Biochemist: The target is the ribonuclease P protein component from Actinomycetes.

Target sequence: MLPAANRLKKKSDFAIALSGRKINSKSFQLFLHRSTENAPPKAGLIVAKSVGNSVVRHRVARKLRHAISPILPLLPNGSLLVARAFPQSASEISSTQLSDEFEAALKKALA

Starting nanobody, numbered sequentially along the chain: DVQLVESGGGLVQPGGSLRLSCAASESISSIRMLAWYRQGPGEQRELVAVIIGDDLRLYADSVKGRFTISRDNAKNMVYLLMSNLRPEDTAVYYCNRLGYGPWGQGTQVTVSS

Predicted starting complex, target first:
Amino acid sequence: MLPAANRLKKKSDFAIALSGRKINSKSFQLFLHRSTENAPPKAGLIVAKSVGNSVVRHRVARKLRHAISPILPLLPNGSLLVARAFPQSASEISSTQLSDEFEAALKKALA
Amino acid sequence: DVQLVESGGGLVQPGGSLRLSCAASESISSIRMLAWYRQGPGEQRELVAVIIGDDLRLYADSVKGRFTISRDNAKNMVYLLMSNLRPEDTAVYYCNRLGYGPWGQGTQVTVSS
Repeated sequence: MLPAANRLKKKSDFAIALSGRKINSKSFQLFLHRSTENAPPKAGLIVAKSVGNSVVRHRVARKLRHAISPILPLLPNGSLLVARAFPQSASEISSTQLSDEFEAALKKALA
Repeated sequence: DVQLVESGGGLVQPGGSLRLSCAASESISSIRMLAWYRQGPGEQRELVAVIIGDDLRLYADSVKGRFTISRDNAKNMVYLLMSNLRPEDTAVYYCNRLGYGPWGQGTQVTVSS
């Protein structure tokens, strides 16, 4: 579970993040919005019903949170990050492979 | 399994500088995210710095502008250059691949007059 202070909750913040820079990975899309606001970085997930049933969606969400959680506190202040799972590949990827994809996508998003 | 061994800690005065080293048992060139963490007395371990690839660096707000993480893939080393040290930087410092356990023994940094 992402820490409460770093968790996207508002629909408006999700919309802002989705308008930011988009990086497509094999298993997910990564969206990053950056601002000059002095607010802690926040992250959220989009794991739609197209990804699978409830069990599959929870598994995918847990893998994405595990990839995001270690780096989240060090993202620049004012950052809004969203990871949106792709239906087919996110459910079958190992946690290690997903973390590798996330690291590569994050580097591109922050460049 | 890559083993990472921290060194270079010590006692330093406030305002002083110290360079920590982290020696890897194997090549680190394929490891995308390497990090320094610290744990003060009675505190939880916290992420202090991360290097992503060779050149993208992120820092905790508490150390921004004072600490520099770097890596030398040829020597299989990760470094943390700490400057303008403060008493609150007193901690055991750990080097690791981001998000991995287990932990090494760490290296103690003590900032005291």

Structural biologist: Every structure and outcome here is a model's prediction, and none comes from an experiment.

Biochemist: Does the nanobody swap Y100R, in CDR3, sacrifice predicted binding strength?

Structural biologist: No, predicted strength improves greatly. Y100 makes no consistent contact, whereas arginine lies against the target's S99 and forms salt bridges with its D100 and E103. The binder's R32 also gains a hydrogen bond to the backbone of target D100. A long, positive side chain appears well suited to this acidic helix face. This variant becomes the running best.

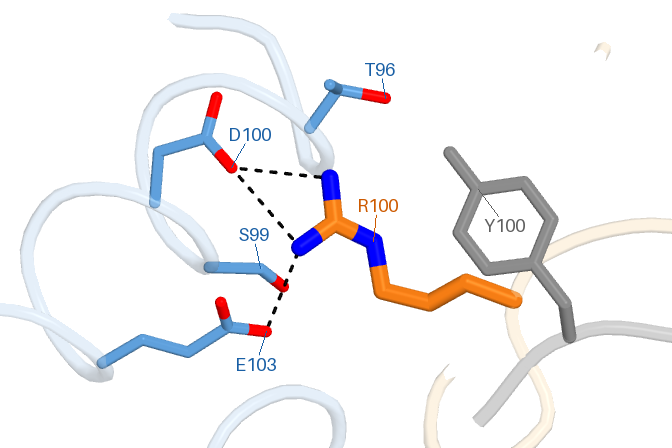
Y100R beside target T96, S99, D100 and E103, with the old side chain gray, the new one orange and target residues blue. Throughout, dashed lines are the polar contacts of just the one model drawn; the text follows the consensus of the predictions, so the two can differ.

Biochemist: Up, down or flat: predicted binding after Y59G, in CDR2?

Structural biologist: Down, by a lot. Tyrosine and glycine both only graze the target's L74, so the contacts don't explain it. The ring may support the nanobody's own structure, or glycine may loosen the backbone. Y59 stays.

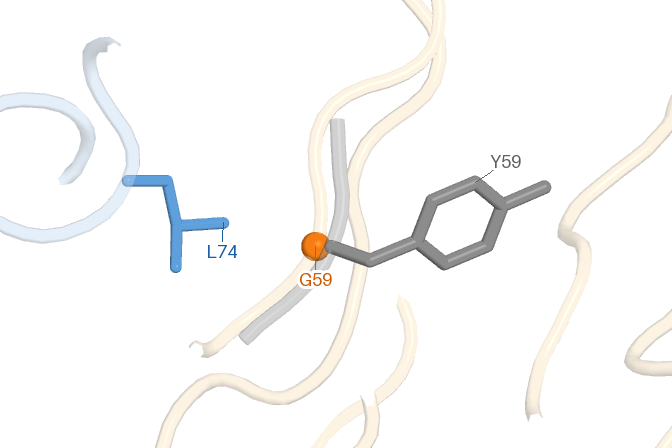
Y59G near target L74.

Biochemist: Does R32K, in CDR1, weaken or strengthen the modelled grip?

Structural biologist: It weakens it. Arginine hydrogen bonds to the backbone of target D100 and rests against E103 and A104, while lysine just brushes D100 and E103. Both are positive, so shape and hydrogen bonding probably matter more here than charge alone. The swap is dropped.

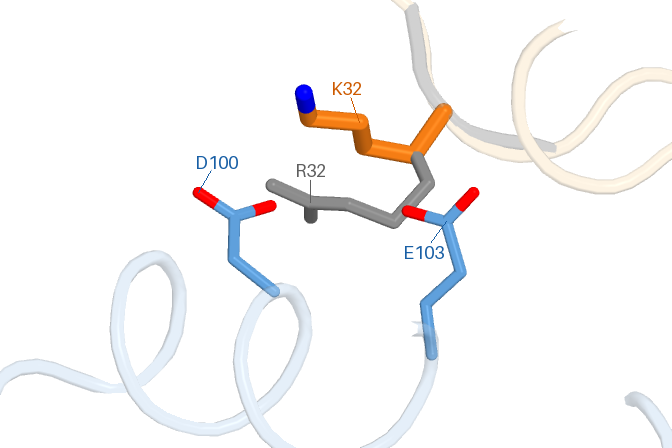
R32K near target D100 and E103, with the old binder laid onto the new pose.

Biochemist: Tell me what D55T/L98F does to predicted affinity.

Structural biologist: It lowers it sharply. In the running best, CDR2's D55 lightly touches target K107, and CDR3's L98 sits against target P70 and I71. The variant cannot be placed reliably, so there are no new contacts to read. A bulky ring might crowd that hydrophobic patch, or losing a negative charge near lysine might hurt, but the two effects can't be separated. Neither swap is kept.

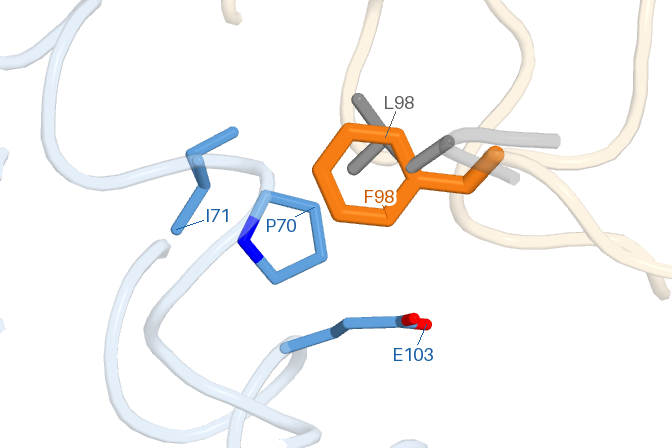
L98F with target P70, I71 and E103.

Biochemist: Sort L58W, in CDR2, into a predicted bin: stronger binder, weaker binder or no change.

Structural biologist: Weaker binder. Leucine rests on target L74, and tryptophan touches both L74 and P73. But the binder's framework L47 moves from L74 to P73, its V50 loses target I71, and its R100 loses the salt bridge to target D100. The large ring seems to disturb contacts well beyond its own. L58 stays.

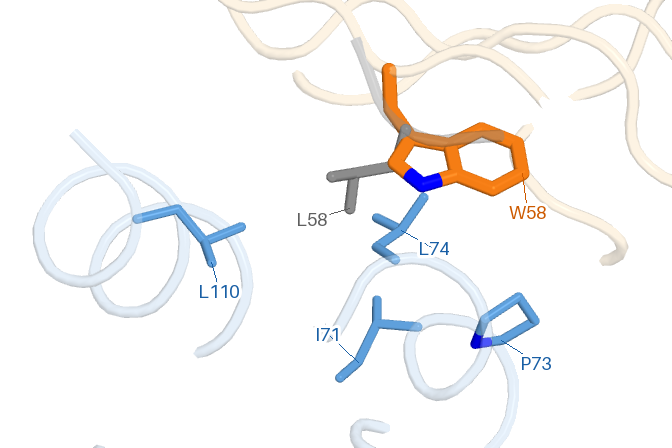
L58W among target I71, P73, L74 and L110.

Biochemist: Is L58I predicted to give the target a stronger partner than the running best?

Structural biologist: No, a weaker one. Isoleucine keeps target L74 and adds L75, but the pose shifts. The binder's I52 picks up target I71, and its D55 settles against K107. Its R32 gives up the backbone bond to target D100 and the packing with E103 and A104, gaining a salt bridge to E103 instead. Even moving a branch in the side chain seems to alter the fit, so leucine remains.

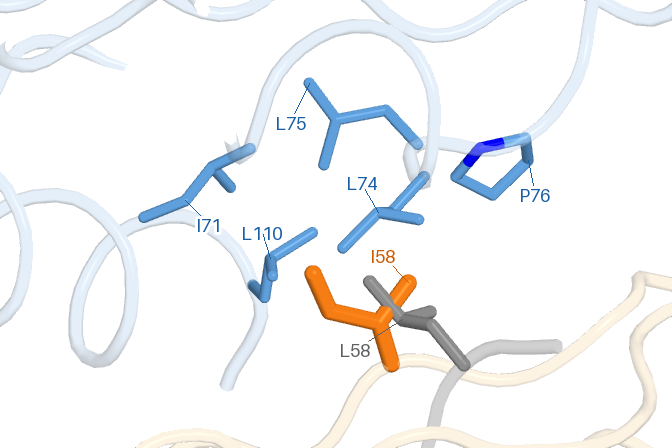
L58I among target I71, L74, L75, P76 and L110.

Biochemist: Does L58Y cost binding strength in the prediction?

Structural biologist: Yes, it costs a great deal. Leucine's contact with target L74 gives way to a complex too uncertain to interpret. A rigid ring with a polar tip may fit this hydrophobic spot poorly. The running best is unchanged.

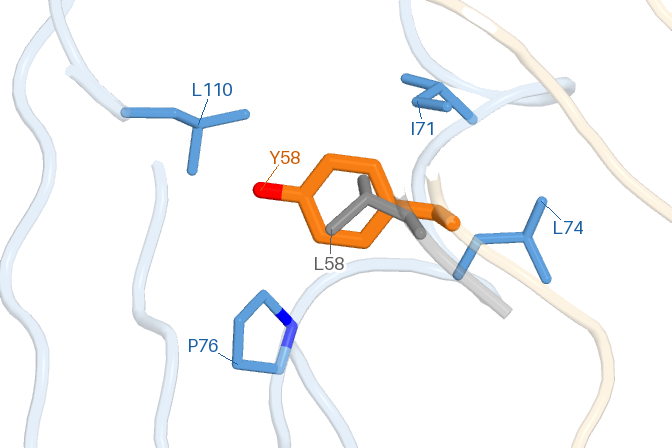
L58Y with target I71, L74, P76 and L110.

Biochemist: After D54S/R100Y, is computed binding up, down or flat?

Structural biologist: Far down, and the model finds no convincing placement. D54, in CDR2, has no lasting target contact to lose, whereas R100 supplies the salt bridges to target D100 and E103. The return to tyrosine is the likely cause, given Y100R, though D54S may contribute. Both are discarded.

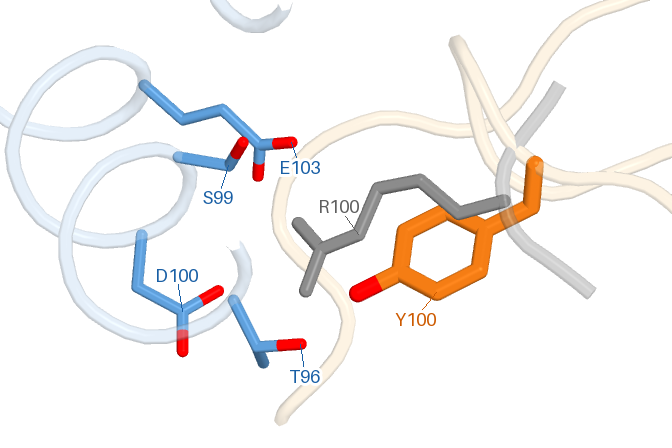
R100Y near target T96, S99, D100 and E103, with the variant laid onto the earlier design's pose.

Biochemist: Is L58G expected to loosen or tighten the hold on the target?

Structural biologist: To loosen it severely. Glycine removes the side chain that meets target L74, and no dependable pose emerges. Avoiding bulk is apparently not enough, and the position seems to need hydrophobic filling. Leucine is retained.

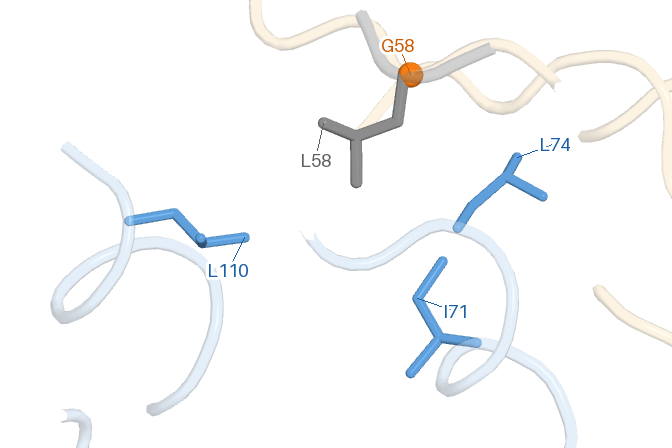
L58G near target I71, L74 and L110, with the variant laid onto the earlier design's pose.

Biochemist: What does R100N do to modelled affinity?

Structural biologist: It lowers it substantially. Arginine engages target S99, D100 and E103, while the shorter, neutral asparagine holds on to nothing. The binder's R32 also loses its backbone hydrogen bond, and its V50 loses target I71. Polarity evidently can't replace reach and charge, so R100 stays.

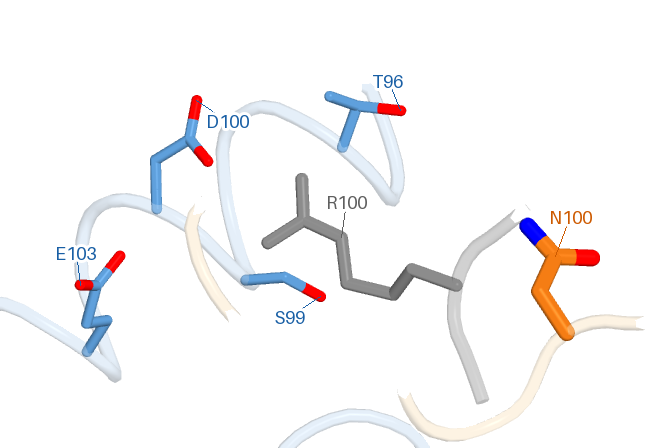
R100N beside target T96, S99, D100 and E103.

Biochemist: Which predicted bin takes I52S, in CDR2: stronger, weaker or no change?

Structural biologist: Weaker. Isoleucine lies against target K107, whereas serine meets E103. The binder's R32 trades its backbone bond and its contact with target A104 for packing and a salt bridge with D100. Its L56 loses target L110, and its D54 comes close to the like-charged target E103. That rearrangement may matter more than serine's size. The swap is set aside.

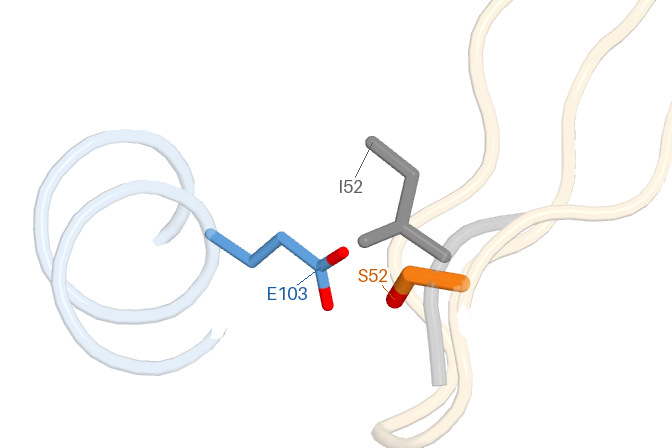
I52S near target E103, with the old binder laid onto the new pose.

Biochemist: Does L58M make a stronger predicted partner than the running best?

Structural biologist: No, a much weaker one. Methionine keeps leucine's contact with target L74 and also reaches I71 and L110, so the contacts don't account for the drop. Its flexibility could carry a cost, but that is conjecture. L58 remains.

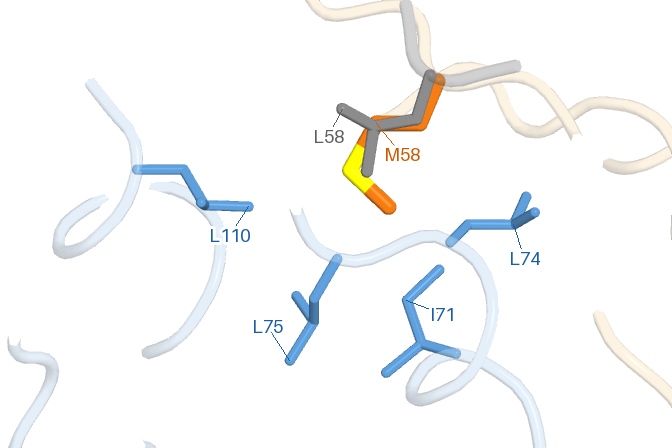
L58M among target I71, L74, L75 and L110.

Biochemist: Does R32N/I52L give up any predicted strength?

Structural biologist: No, predicted strength improves. N32 keeps target E103 but lacks arginine's contact with A104 and its bond to the D100 backbone. L52 keeps target K107 and adds L106, and the binder's R100 gains a hydrogen bond to the backbone of target T96. The pair may seat the binder better along this helix, though neither swap can be credited alone. Both enter the running best.

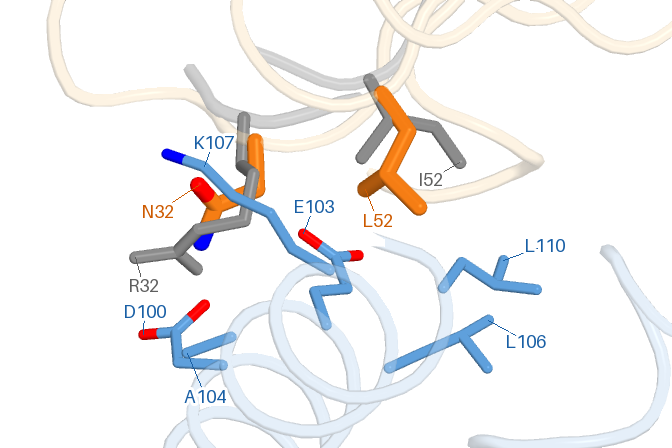
R32N/I52L with target D100, E103, A104, L106, K107 and L110.

Biochemist: Up, down or flat for predicted binding with L56S, in CDR2?

Structural biologist: Steeply down. Leucine leans on target L110, while serine finds no stable contact. The binder's L52 also loses target L106, although its D54 gains K107. A small polar group probably can't stand in for leucine against leucine. L56 is kept.

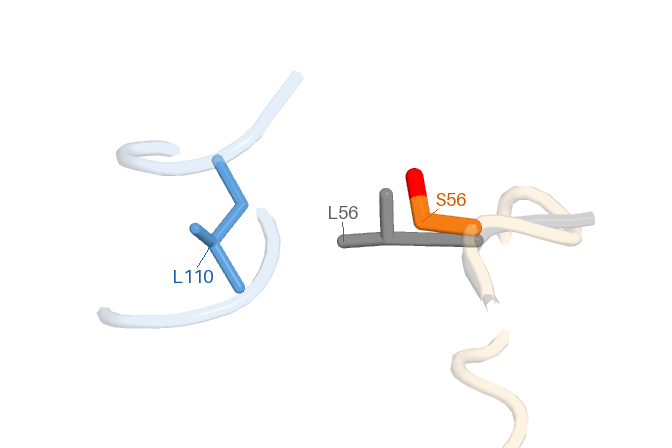
L56S near target L110.

Biochemist: Does L52G weaken or strengthen the computed grip?

Structural biologist: It strengthens it. Leucine touches target L106 and K107, and glycine only skims K107. However, the binder's N32 gains target A104 and its L56 gains K107, so removing the side chain may let these neighbors settle closer. Smallness isn't a general rule, since serine fares worse than isoleucine here, albeit with R32 still present. G52 joins the running best.

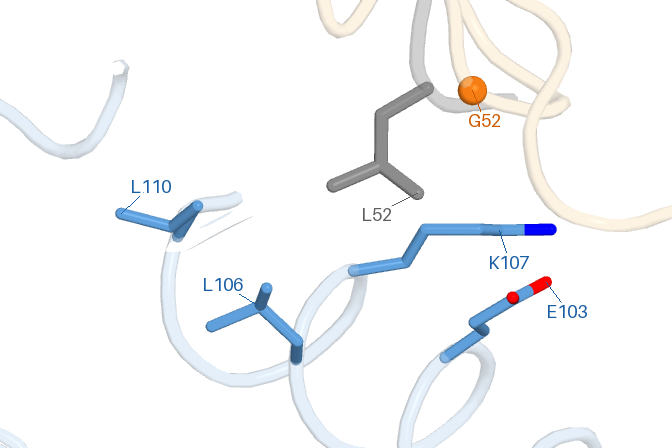
L52G with target E103, L106, K107 and L110.

Biochemist: Tell me how L56I affects expected affinity.

Structural biologist: It leaves it about the same. Isoleucine preserves leucine's contacts with target K107 and L110 and adds A111, while the binder's L58 gains target P76. Either branched hydrophobic residue seems adequate, and the extra contacts bring no clear benefit. The running best keeps L56.

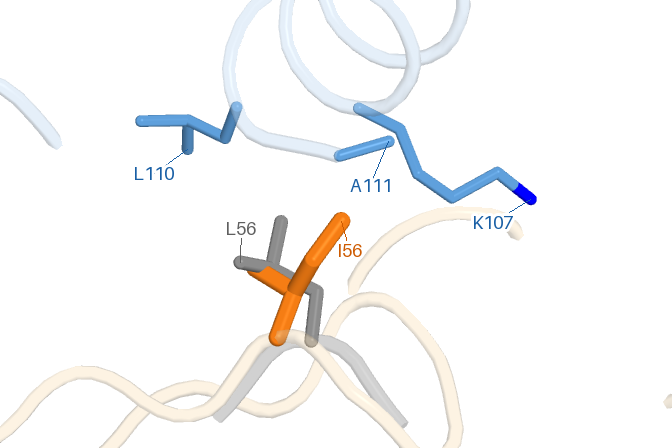
L56I beside target K107, L110 and A111.

Biochemist: Now that N32 and G52 are present, sort R100N: predicted stronger, weaker or no change?

Structural biologist: Much weaker, with no trustworthy pose. The swap removes the side chain that bonds to the backbone of target T96, touches S99 and pairs with D100 and E103. The intervening changes don't appear to make arginine dispensable, and it stays.

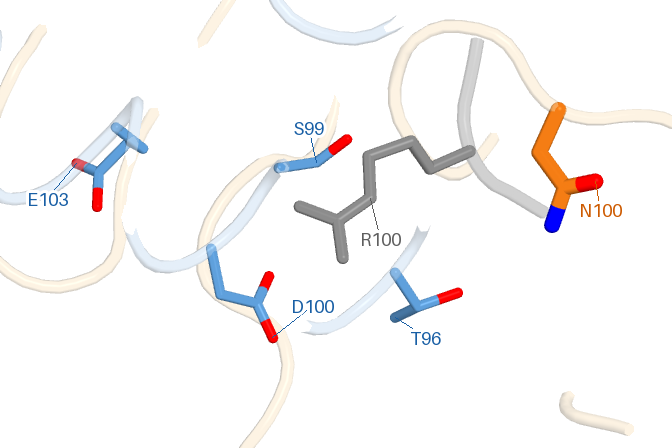
R100N with target T96, S99, D100 and E103.

Biochemist: Would L58F offer the target a stronger partner than the running best, as modelled?

Structural biologist: No, a far weaker one. Leucine sits against target I71 and L74. Phenylalanine keeps L74 and reaches L75, P76 and L110, but loses I71. As with the other swaps here, exact fit seems to count for more than the breadth of contact. It isn't adopted.

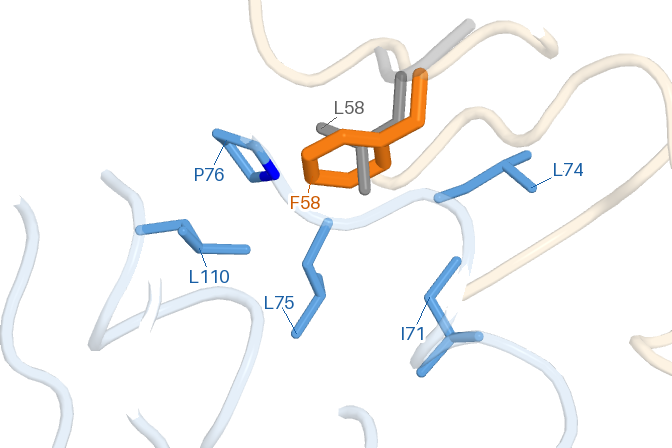
L58F among target I71, L74, L75, P76 and L110.

Biochemist: Which design is the best overall?

Structural biologist: The one carrying R32N/I52G/Y100R. It is predicted to bind far better than the start, and its modelled interface is confident.

Final sequence: DVQLVESGGGLVQPGGSLRLSCAASESISSINMLAWYRQGPGEQRELVAVIGGDDLRLYADSVKGRFTISRDNAKNMVYLLMSNLRPEDTAVYYCNRLGRGPWGQGTQVTVSS

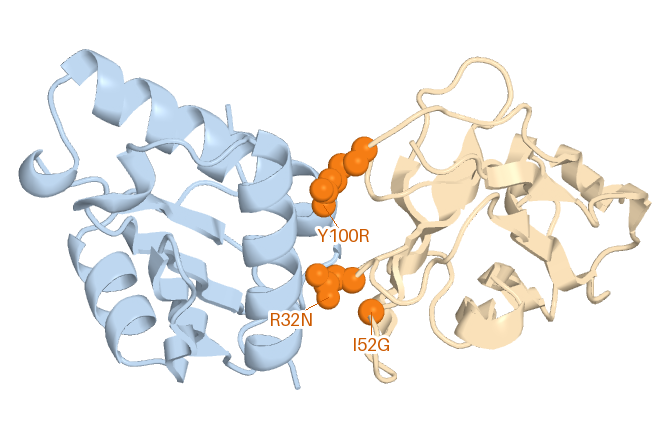
The whole final complex, with the target pale blue, the binder pale orange and side chains that differ from the start as orange spheres.

Biochemist: So what does this target want from a binder?

Structural biologist: The predictions favor positive charge against its acidic D100 and E103. The binder's R100 pairs with both and bonds to the T96 backbone, while its R97 also pairs with D100. Along the same target helix, the binder's N32 hydrogen bonds to the D100 backbone and to K107 in the final model, and its M33 lies against E103, L106 and K107. With N32 present, glycine is preferred to leucine at binder position 52.

They also favor well-fitted aliphatic side chains on the hydrophobic surface. Binder position 58 wants leucine, against target I71 and L74, and position 56 takes leucine or isoleucine, against target K107 and L110. The binder's L47, V50 and L98 cover target L74, I71 and P70 respectively, though none is varied alone.

In the binder, the predictions argue against tyrosine or asparagine at 100, lysine at 32, serine at 52 or 56, glycine at 59 and the D55T/L98F pair. At 58 they disfavor aromatic rings, glycine, methionine and even isoleucine, although several of these touch more of the target than leucine does.